Scientist: How does a small protein grip an exposed strand, with backbone groups that need hydrogen bonds and greasy side chains nearby that need cover from water? That is the problem at this site on a nonstructural protein from unclassified Microviridae.

The target sequence is: MKHLYAVKDLAVQAYMAIWEVRAPGEAMRAFQDEVNKRDGKSAIAQHPEDYELYKIGEYNDQTGVIYPEDMPVLVARAKELLQPIG

The starting minibinder, of 63 residues, is: MEISISPFSKNFVLVTFRIEDDGYRQTDLVILDLNNFKDEEDLYKMIEELAERKYKRFLREIQ

Predicted starting complex, target first:
């Protein structure tokens, strides 16, 4: 069973960047890495107040069946994952 | 650009943006909460705004 995650853009109230992970910790790690990018290209890093990580469902990759959450479940807010520069 | 809308869950839809230009292809997926829209016109307006932003980004990336 894989876990499905998305990043919500609060400015437009849309869930984007949908992806699957083997374990929930992988999603959190990838989101934190994106929040803390310093390449000047990441919208999430540039505007962390506008982005949140949600779990949107589960996926059985043996049967192809998707089990959506009735409501996306908030997992993390980007602004709370910022690491200090220095 | 080809856009399709399909059910995701009770109040949520999956919008698929299939972008092709100059020999490049990209597919983006977005989930929208139907409760954020007053009617079908309001929903389609948001989808058009998203489509325009995605197409502009796509063009910048392929130059």
């Amino acid at each position: 069973m894989k876990h499905l995650y998305a990043v919500k853009d609060l400015a437009v109230q849309a869930y984007m960047a949908i992806w699957e992970v083997r374990a929930p910790g992988e999603a959190m790690r990838a989101f934190q890495d994106e929040v803390n990018k310093r390449d000047g290209k990441s919208a999430i890093a540039q505007h962390p107040e506008d982005y949140e990580l949600y779990k949107i469902g589960e996926y059985n990759d043996q049967t192809g069946v998707i089990y959506p959450e009735d409501m996306p479940v908030l997992v993390a807010r980007a602004k709370e994952l910022l690491q200090p520069i220095g | 650009m080809e856009i399709s809308i399909s059910p995701f869950s009770k109040n949520f839809v999956l919008v698929t943006f299939r972008i092709e230009d100059d020999g490049y292809r990209q597919t983006d997926l977005v989930i929208l909460d139907l409760n954020n829209f007053k009617d079908e016109e309001d929903l389609y307006k948001m989808i058009e705004e998203l489509a325009e932003r995605k197409y502009k980004r796509f063009l910048r990336e392929i130059q």

Colleague: Every structure and effect here comes from computational prediction, not measurement. Initially, Ile31 in the binder's third strand makes a backbone-to-backbone hydrogen bond with target Tyr15 and rests against target Tyr15 and Ile18. Binder Phe8 covers target Ile56 and Pro68, while binder Phe12 meets target Tyr15, Met71 and Pro72. Binder Leu32 and Met46 touch target Ala14 and Val12, respectively.

Scientist: Call the best design so far the baseline, and take residues as the binder's unless we say target. What about tyrosine in place of Val30, with histidine in place of Leu50?

Colleague: Predicted affinity is far lower. Val30, on strand three, and Leu50, in the helix, both lie loosely near target Met16, and the mutant has no reliable bound arrangement. A bulky ring may crowd the strand pairing, or histidine may disturb the binder's core.

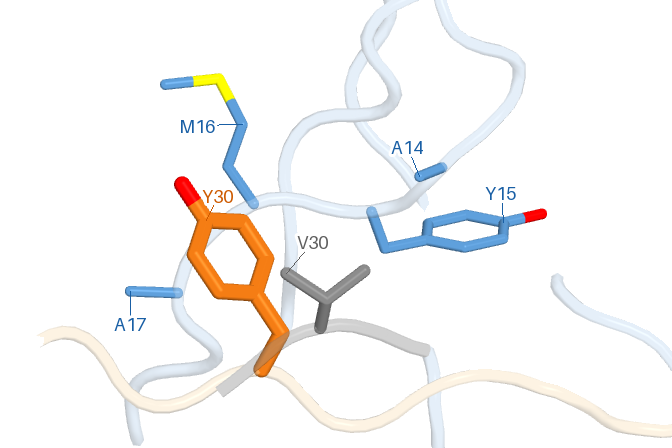
Tyrosine in place of Val30 near target Ala14, Tyr15 and Met16, with the old side chain gray, the new one orange and target residues blue. The close-ups each come from a single predicted structure, whose polar contacts are dashed; the text counts only contacts that most of the models share.

Scientist: And glutamine in place of both Phe8 and Ile31, glycine in place of Ser9, and aspartate in place of Leu29?

Colleague: That gives much lower predicted affinity, with no dependable placement on the target. The hydrophobic groups covering target Ile56, Pro68, Tyr15 and Ile18 become polar, which plausibly costs burial, though no single substitution can be blamed.

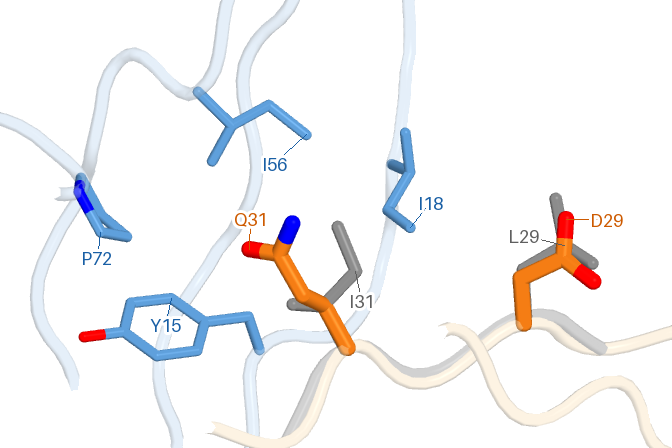
Glutamine in place of Ile31 and aspartate in place of Leu29, overlaid on the baseline pose near target Tyr15, Ile18 and Ile56.

Scientist: What does tyrosine in place of Ile31 do alone?

Colleague: It lowers predicted affinity sharply. Isoleucine fits against target Tyr15 and Ile18, whereas the mutant's position is uncertain. The long, rigid ring probably lacks room where the two backbones meet.

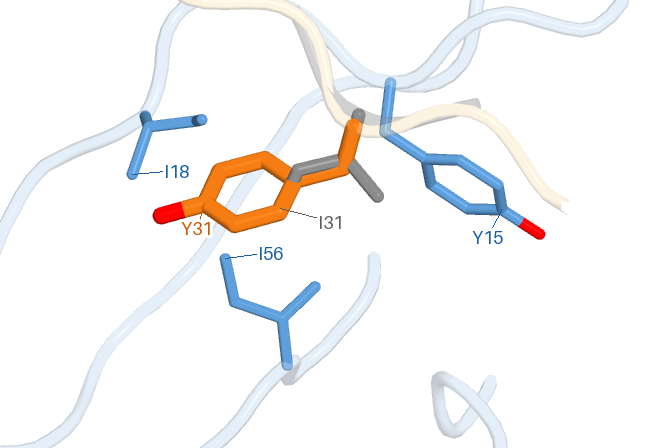
Tyrosine in place of Ile31, overlaid on the baseline pose beside target Tyr15, Ile18 and Ile56.

Scientist: Suppose we put methionine in place of Phe12, glutamine in place of Leu14, phenylalanine in place of Leu29 and valine in place of Ile31?

Colleague: Affinity is predicted to be far lower, and no convincing complex emerges. Phe12, on strand two, and Ile31 both press against target Tyr15, so removing a ring and shortening a branch may leave it poorly covered. The leucines only graze the target, but their replacement could also contribute.

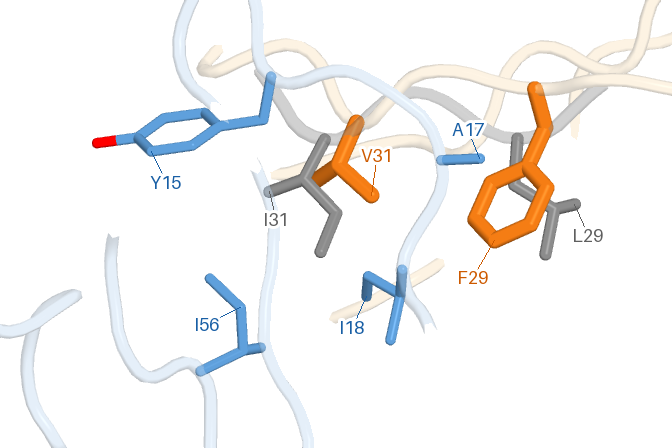
Valine in place of Ile31 and phenylalanine in place of Leu29, near target Tyr15, Ala17, Ile18 and Ile56.

Scientist: How about leucine in place of Ile31, with valine in place of Ile47?

Colleague: Predicted affinity is higher, and both substitutions enter the baseline. Leu31 keeps the backbone hydrogen bond and side-chain contact with target Tyr15, but trades target Ile18 for Ile56. Leucine branches farther from the backbone, which may suit this hollow. Helix position 47 has no persistent target contact either way, making Leu31 the likelier cause, though it isn't isolated.

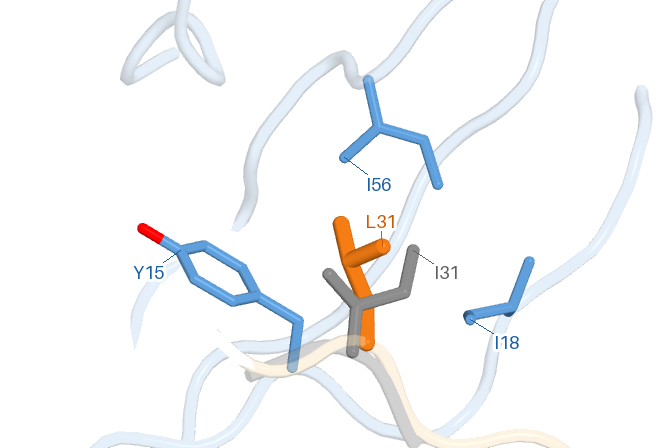
Leucine in place of Ile31, among target Tyr15, Ile18 and Ile56.

Scientist: What happens with tryptophan in place of Phe8?

Colleague: The mutant has higher predicted affinity and becomes the baseline. From strand one, the larger ring still covers target Ile56 and Pro68 and now reaches target Leu4 and Ile66. It also hydrogen bonds to the backbone of target Ile56, presumably through the ring NH that phenylalanine lacks. Next door, Ser9 settles against target Asp70 and hydrogen bonds to its backbone.

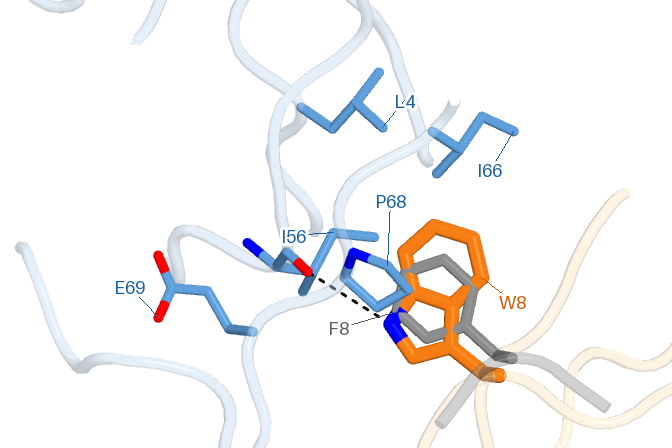
Tryptophan in place of Phe8, with target Leu4, Ile56, Ile66 and Pro68.

Scientist: And phenylalanine in place of Leu29, by itself?

Colleague: Predicted affinity is about the same, so leucine stays. Leu29, on strand three, leans on target Ile18, while the ring only skims target Tyr15, Met16 and Ile18. Close contact here seems to contribute little.

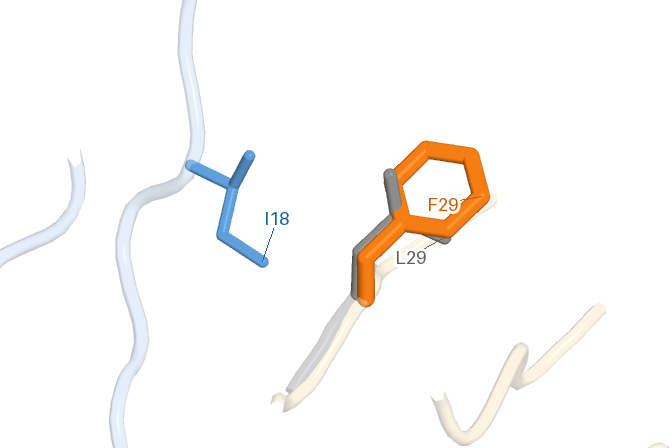
Phenylalanine in place of Leu29, beside target Ile18.

Scientist: What of tyrosine in place of Arg18 and lysine in place of Glu41?

Colleague: They leave predicted affinity essentially unchanged, and neither is kept. Position 18 on strand two and position 41 in the helix make no lasting target contact before or after, which may be why altered charges are tolerated.

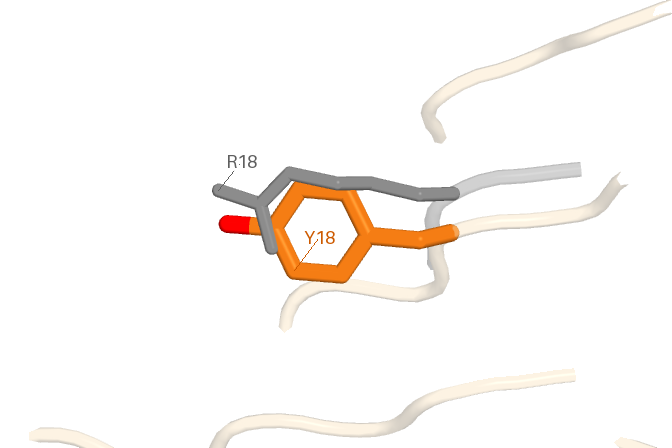
Tyrosine in place of Arg18, with no target residue near enough to show.

Scientist: Take threonine in place of Ser9, with leucine in place of Lys54. What follows?

Colleague: There is no real change in predicted affinity, and the baseline stands. Thr9 lies against target Pro68 and Asp70 without serine's hydrogen bond, and Leu54 in the helix brushes target Met16. Trp8 loses its hydrogen bond and its contact with target Leu4, and Met46 leaves target Val12. The contacts don't explain why these losses cost so little.

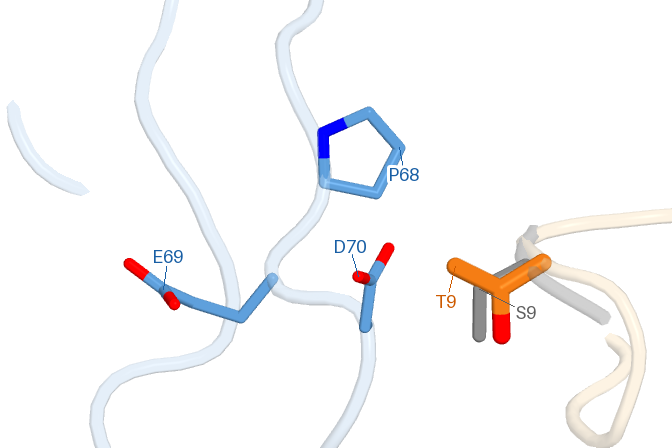
Threonine in place of Ser9, near target Pro68, Glu69 and Asp70.

Scientist: How does isoleucine in place of Leu14 fare with glutamine in place of Leu32?

Colleague: Predicted affinity ends up much lower, without a trustworthy binding mode. Leu14 only grazes target Ile18, but Leu32 on strand three covers target Ala14. An amide is probably a poor partner for that methyl group, although the pair's effects can't be separated.

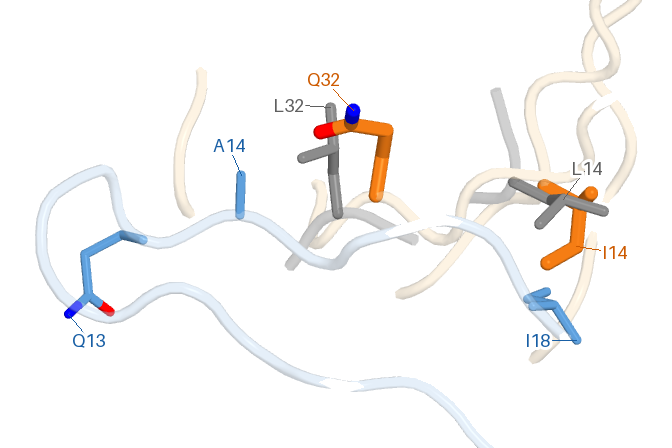
Glutamine in place of Leu32 and isoleucine in place of Leu14, near target Gln13, Ala14 and Ile18.

Scientist: And tryptophan in place of Val30, plus glutamine in place of Asn36?

Colleague: Far lower affinity is predicted. Val30 rests on target Met16 in this baseline, and tryptophan does too. Loop residue 36 even advances from a glancing contact to a hydrogen bond with the backbone of target Gln13. Those contacts don't account for the loss, though strain from the large ring is possible.

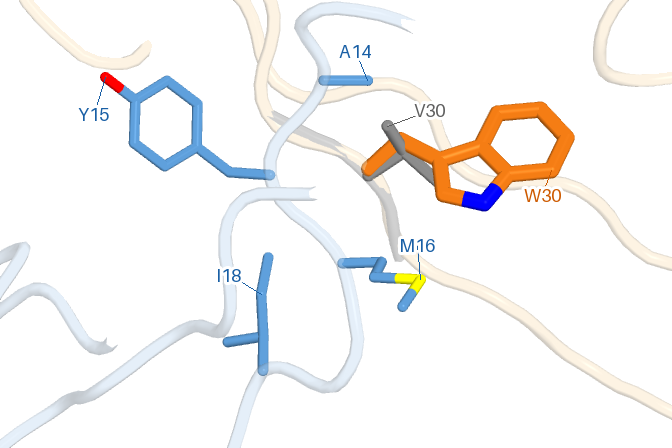
Tryptophan in place of Val30, beside target Ala14, Tyr15, Met16 and Ile18.

Scientist: What about isoleucine in place of Thr27?

Colleague: Predicted affinity holds roughly level, so the baseline keeps threonine. Neither side chain at this third-strand position steadily engages the target. Leu29 loses its contact with target Ile18, again suggesting that it is dispensable.

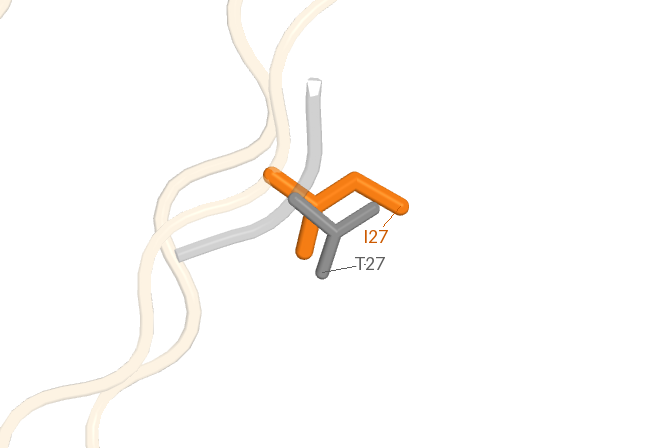
Isoleucine in place of Thr27, with no target residue close enough to draw.

Scientist: Consider leucine in place of Trp8, methionine in place of Phe12, phenylalanine in place of Leu29 and tryptophan in place of Leu50.

Colleague: Together they make predicted affinity far lower, and the binder cannot be placed reliably. Gone are the rings covering the patches around target Ile56 and Tyr15, a plausible cause, while Trp50 may crowd the helix. Phe29 is tolerated alone, so it is less suspect.

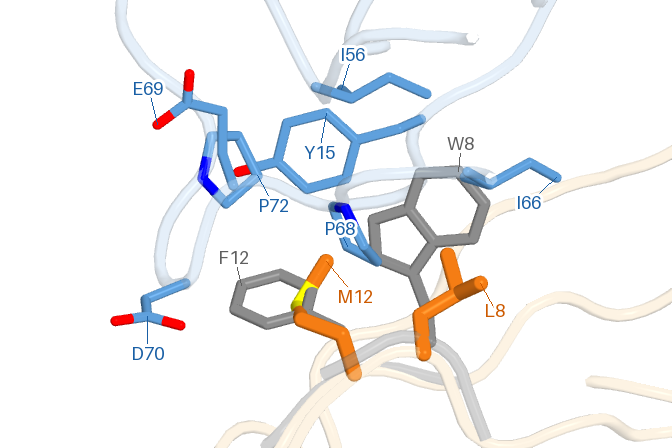
Leucine in place of Trp8 and methionine in place of Phe12, overlaid on the baseline pose near target Tyr15, Ile56, Pro68 and Pro72.

Scientist: What if threonine in place of Ser9 comes with glutamate in place of Leu32?

Colleague: Then predicted affinity is much lower, and the complex is poorly defined. Serine's hydrogen bond to target Asp70 is at stake, but the earlier threonine mutant tolerates losing it. That points toward Glu32, which would bring a charge against the nonpolar target Ala14.

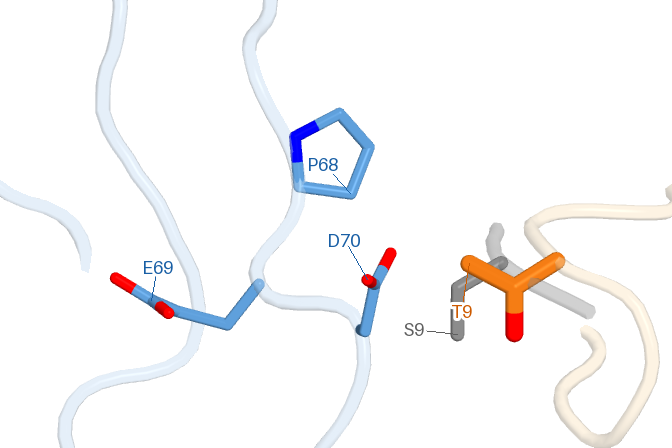
Threonine in place of Ser9, overlaid on the baseline pose by target Pro68, Glu69 and Asp70.

Scientist: And phenylalanine in place of Leu31, with threonine in place of Asn36?

Colleague: This pair lowers predicted affinity greatly, leaving no credible docking. Leu31 nestles against target Tyr15 and Ile56, while Asn36 hardly reaches target Gln13. Given the tyrosine result at 31, I suspect that an aromatic ring doesn't fit there.

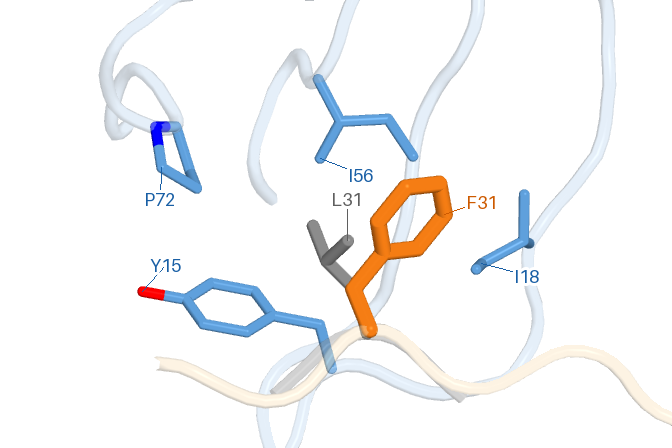
Phenylalanine in place of Leu31, overlaid on the baseline pose among target Tyr15, Ile18, Ile56 and Pro72.

Scientist: How does tyrosine in place of Trp8 compare?

Colleague: Its predicted affinity is lower, so tryptophan stays. Tyrosine retains a hydrogen bond to the backbone of target Ile56 and contacts with target Ile56, Ile66 and Pro68, but misses target Leu4. The breadth of the double ring appears to matter beyond its ability to donate a hydrogen bond.

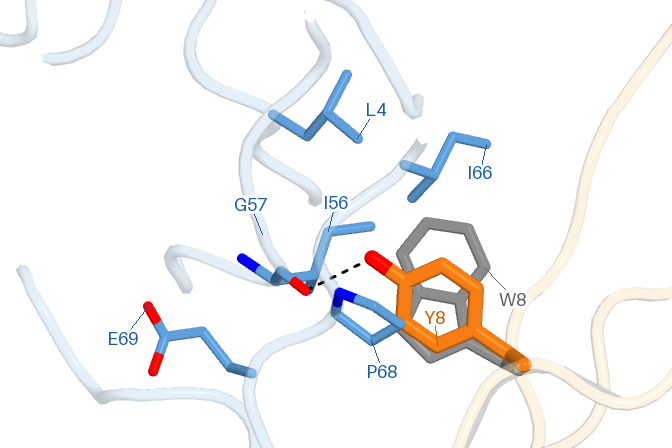
Tyrosine in place of Trp8, with target Leu4, Ile56, Ile66 and Pro68.

Scientist: What comes of leucine in place of both Ser9 and Arg53?

Colleague: A much lower predicted affinity, with no settled binding geometry. Ser9 sits against the backbone of target Asp70, where leucine may be too bulky or too greasy. Arg53 in the helix only brushes target Val12, but its loss could matter too.

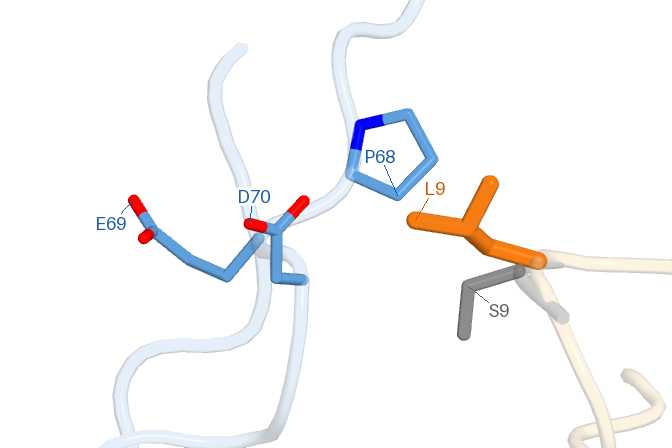
Leucine in place of Ser9, near target Pro68, Glu69 and Asp70.

Scientist: And tyrosine in place of Phe12, with isoleucine in place of Val30?

Colleague: Predicted affinity comes out far lower, and the binder's placement is uncertain. Phe12 is set against target Tyr15, Met71 and Pro72, and Val30 against target Met16. Adding just a hydroxyl and a carbon does this, suggesting that at least one site is tightly fitted, or that the hydroxyl is buried without a partner.

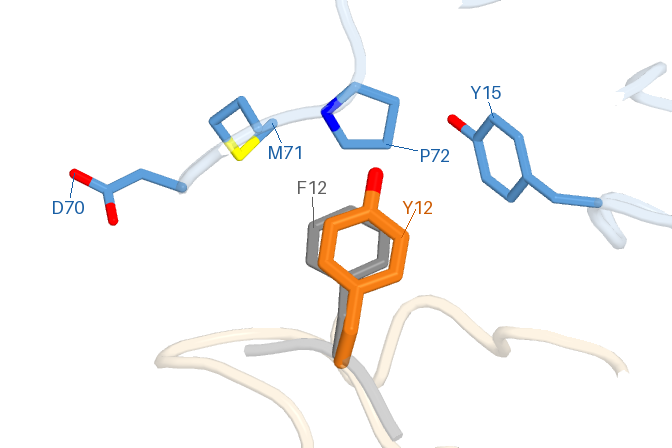
Tyrosine in place of Phe12, overlaid on the baseline pose near target Tyr15, Met71 and Pro72.

Scientist: What about isoleucine in place of Thr27, tyrosine in place of both Phe37 and Glu48, and phenylalanine in place of Glu49?

Colleague: Affinity is predicted to be higher, and all four join the baseline. None of the old residues steadily touches the target. Now Tyr37 in the loop skims target Val12 and Gln13, and Phe49 in the helix grazes target Val12, while Ile27 and Tyr48 remain uninvolved. Ile27 alone is neutral, and such light contacts don't clearly explain the gain.

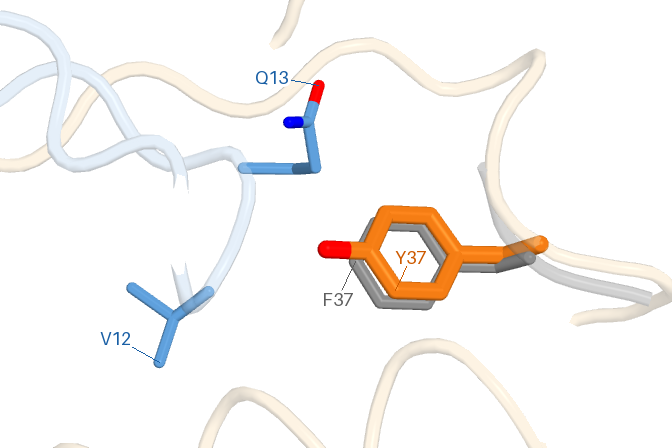
Tyrosine in place of Phe37, near target Val12 and Gln13.

Scientist: Which design is best overall?

Colleague: That mutant, with far higher predicted affinity than the start. It carries Trp8, Ile27, Leu31, Tyr37, Val47, Tyr48 and Phe49, and its interface is modelled with confidence.

Its sequence is: MEISISPWSKNFVLVTFRIEDDGYRQIDLVLLDLNNYKDEEDLYKMVYFLAERKYKRFLREIQ

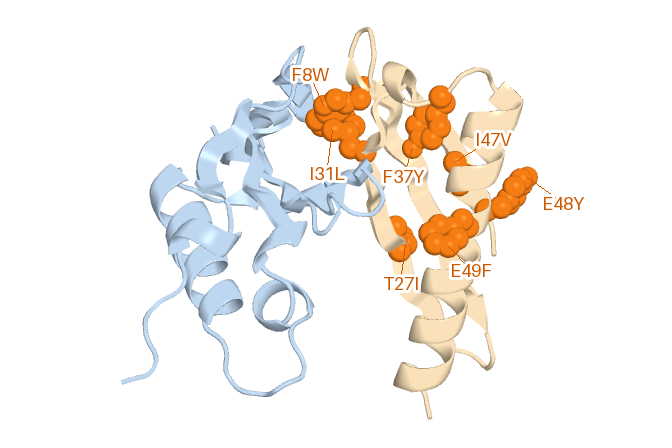
The whole final complex, with the target pale blue, the binder pale orange and side chains that differ from the start as orange spheres.

Scientist: So what does this target want from a binder?

Colleague: The predictions favor a strand hydrogen bonded to the backbone of target Tyr15, surrounded by closely fitted hydrophobic side chains. That means leucine at 31 against target Tyr15 and Ile56, a compact valine at 30 on target Met16, and leucine at 32 over target Ala14. They also favor tryptophan at 8, spanning target Leu4, Ile56, Ile66 and Pro68, a small hydroxyl-bearing residue at 9 beside target Asp70, and phenylalanine at 12 against target Tyr15, Met71 and Pro72.

They disfavor aromatic rings at 31 and smaller rings at 8. On the less certain evidence of combined substitutions, they also argue against extra bulk at 30, polar or charged residues at 32, leucine at 9, and replacing Phe12.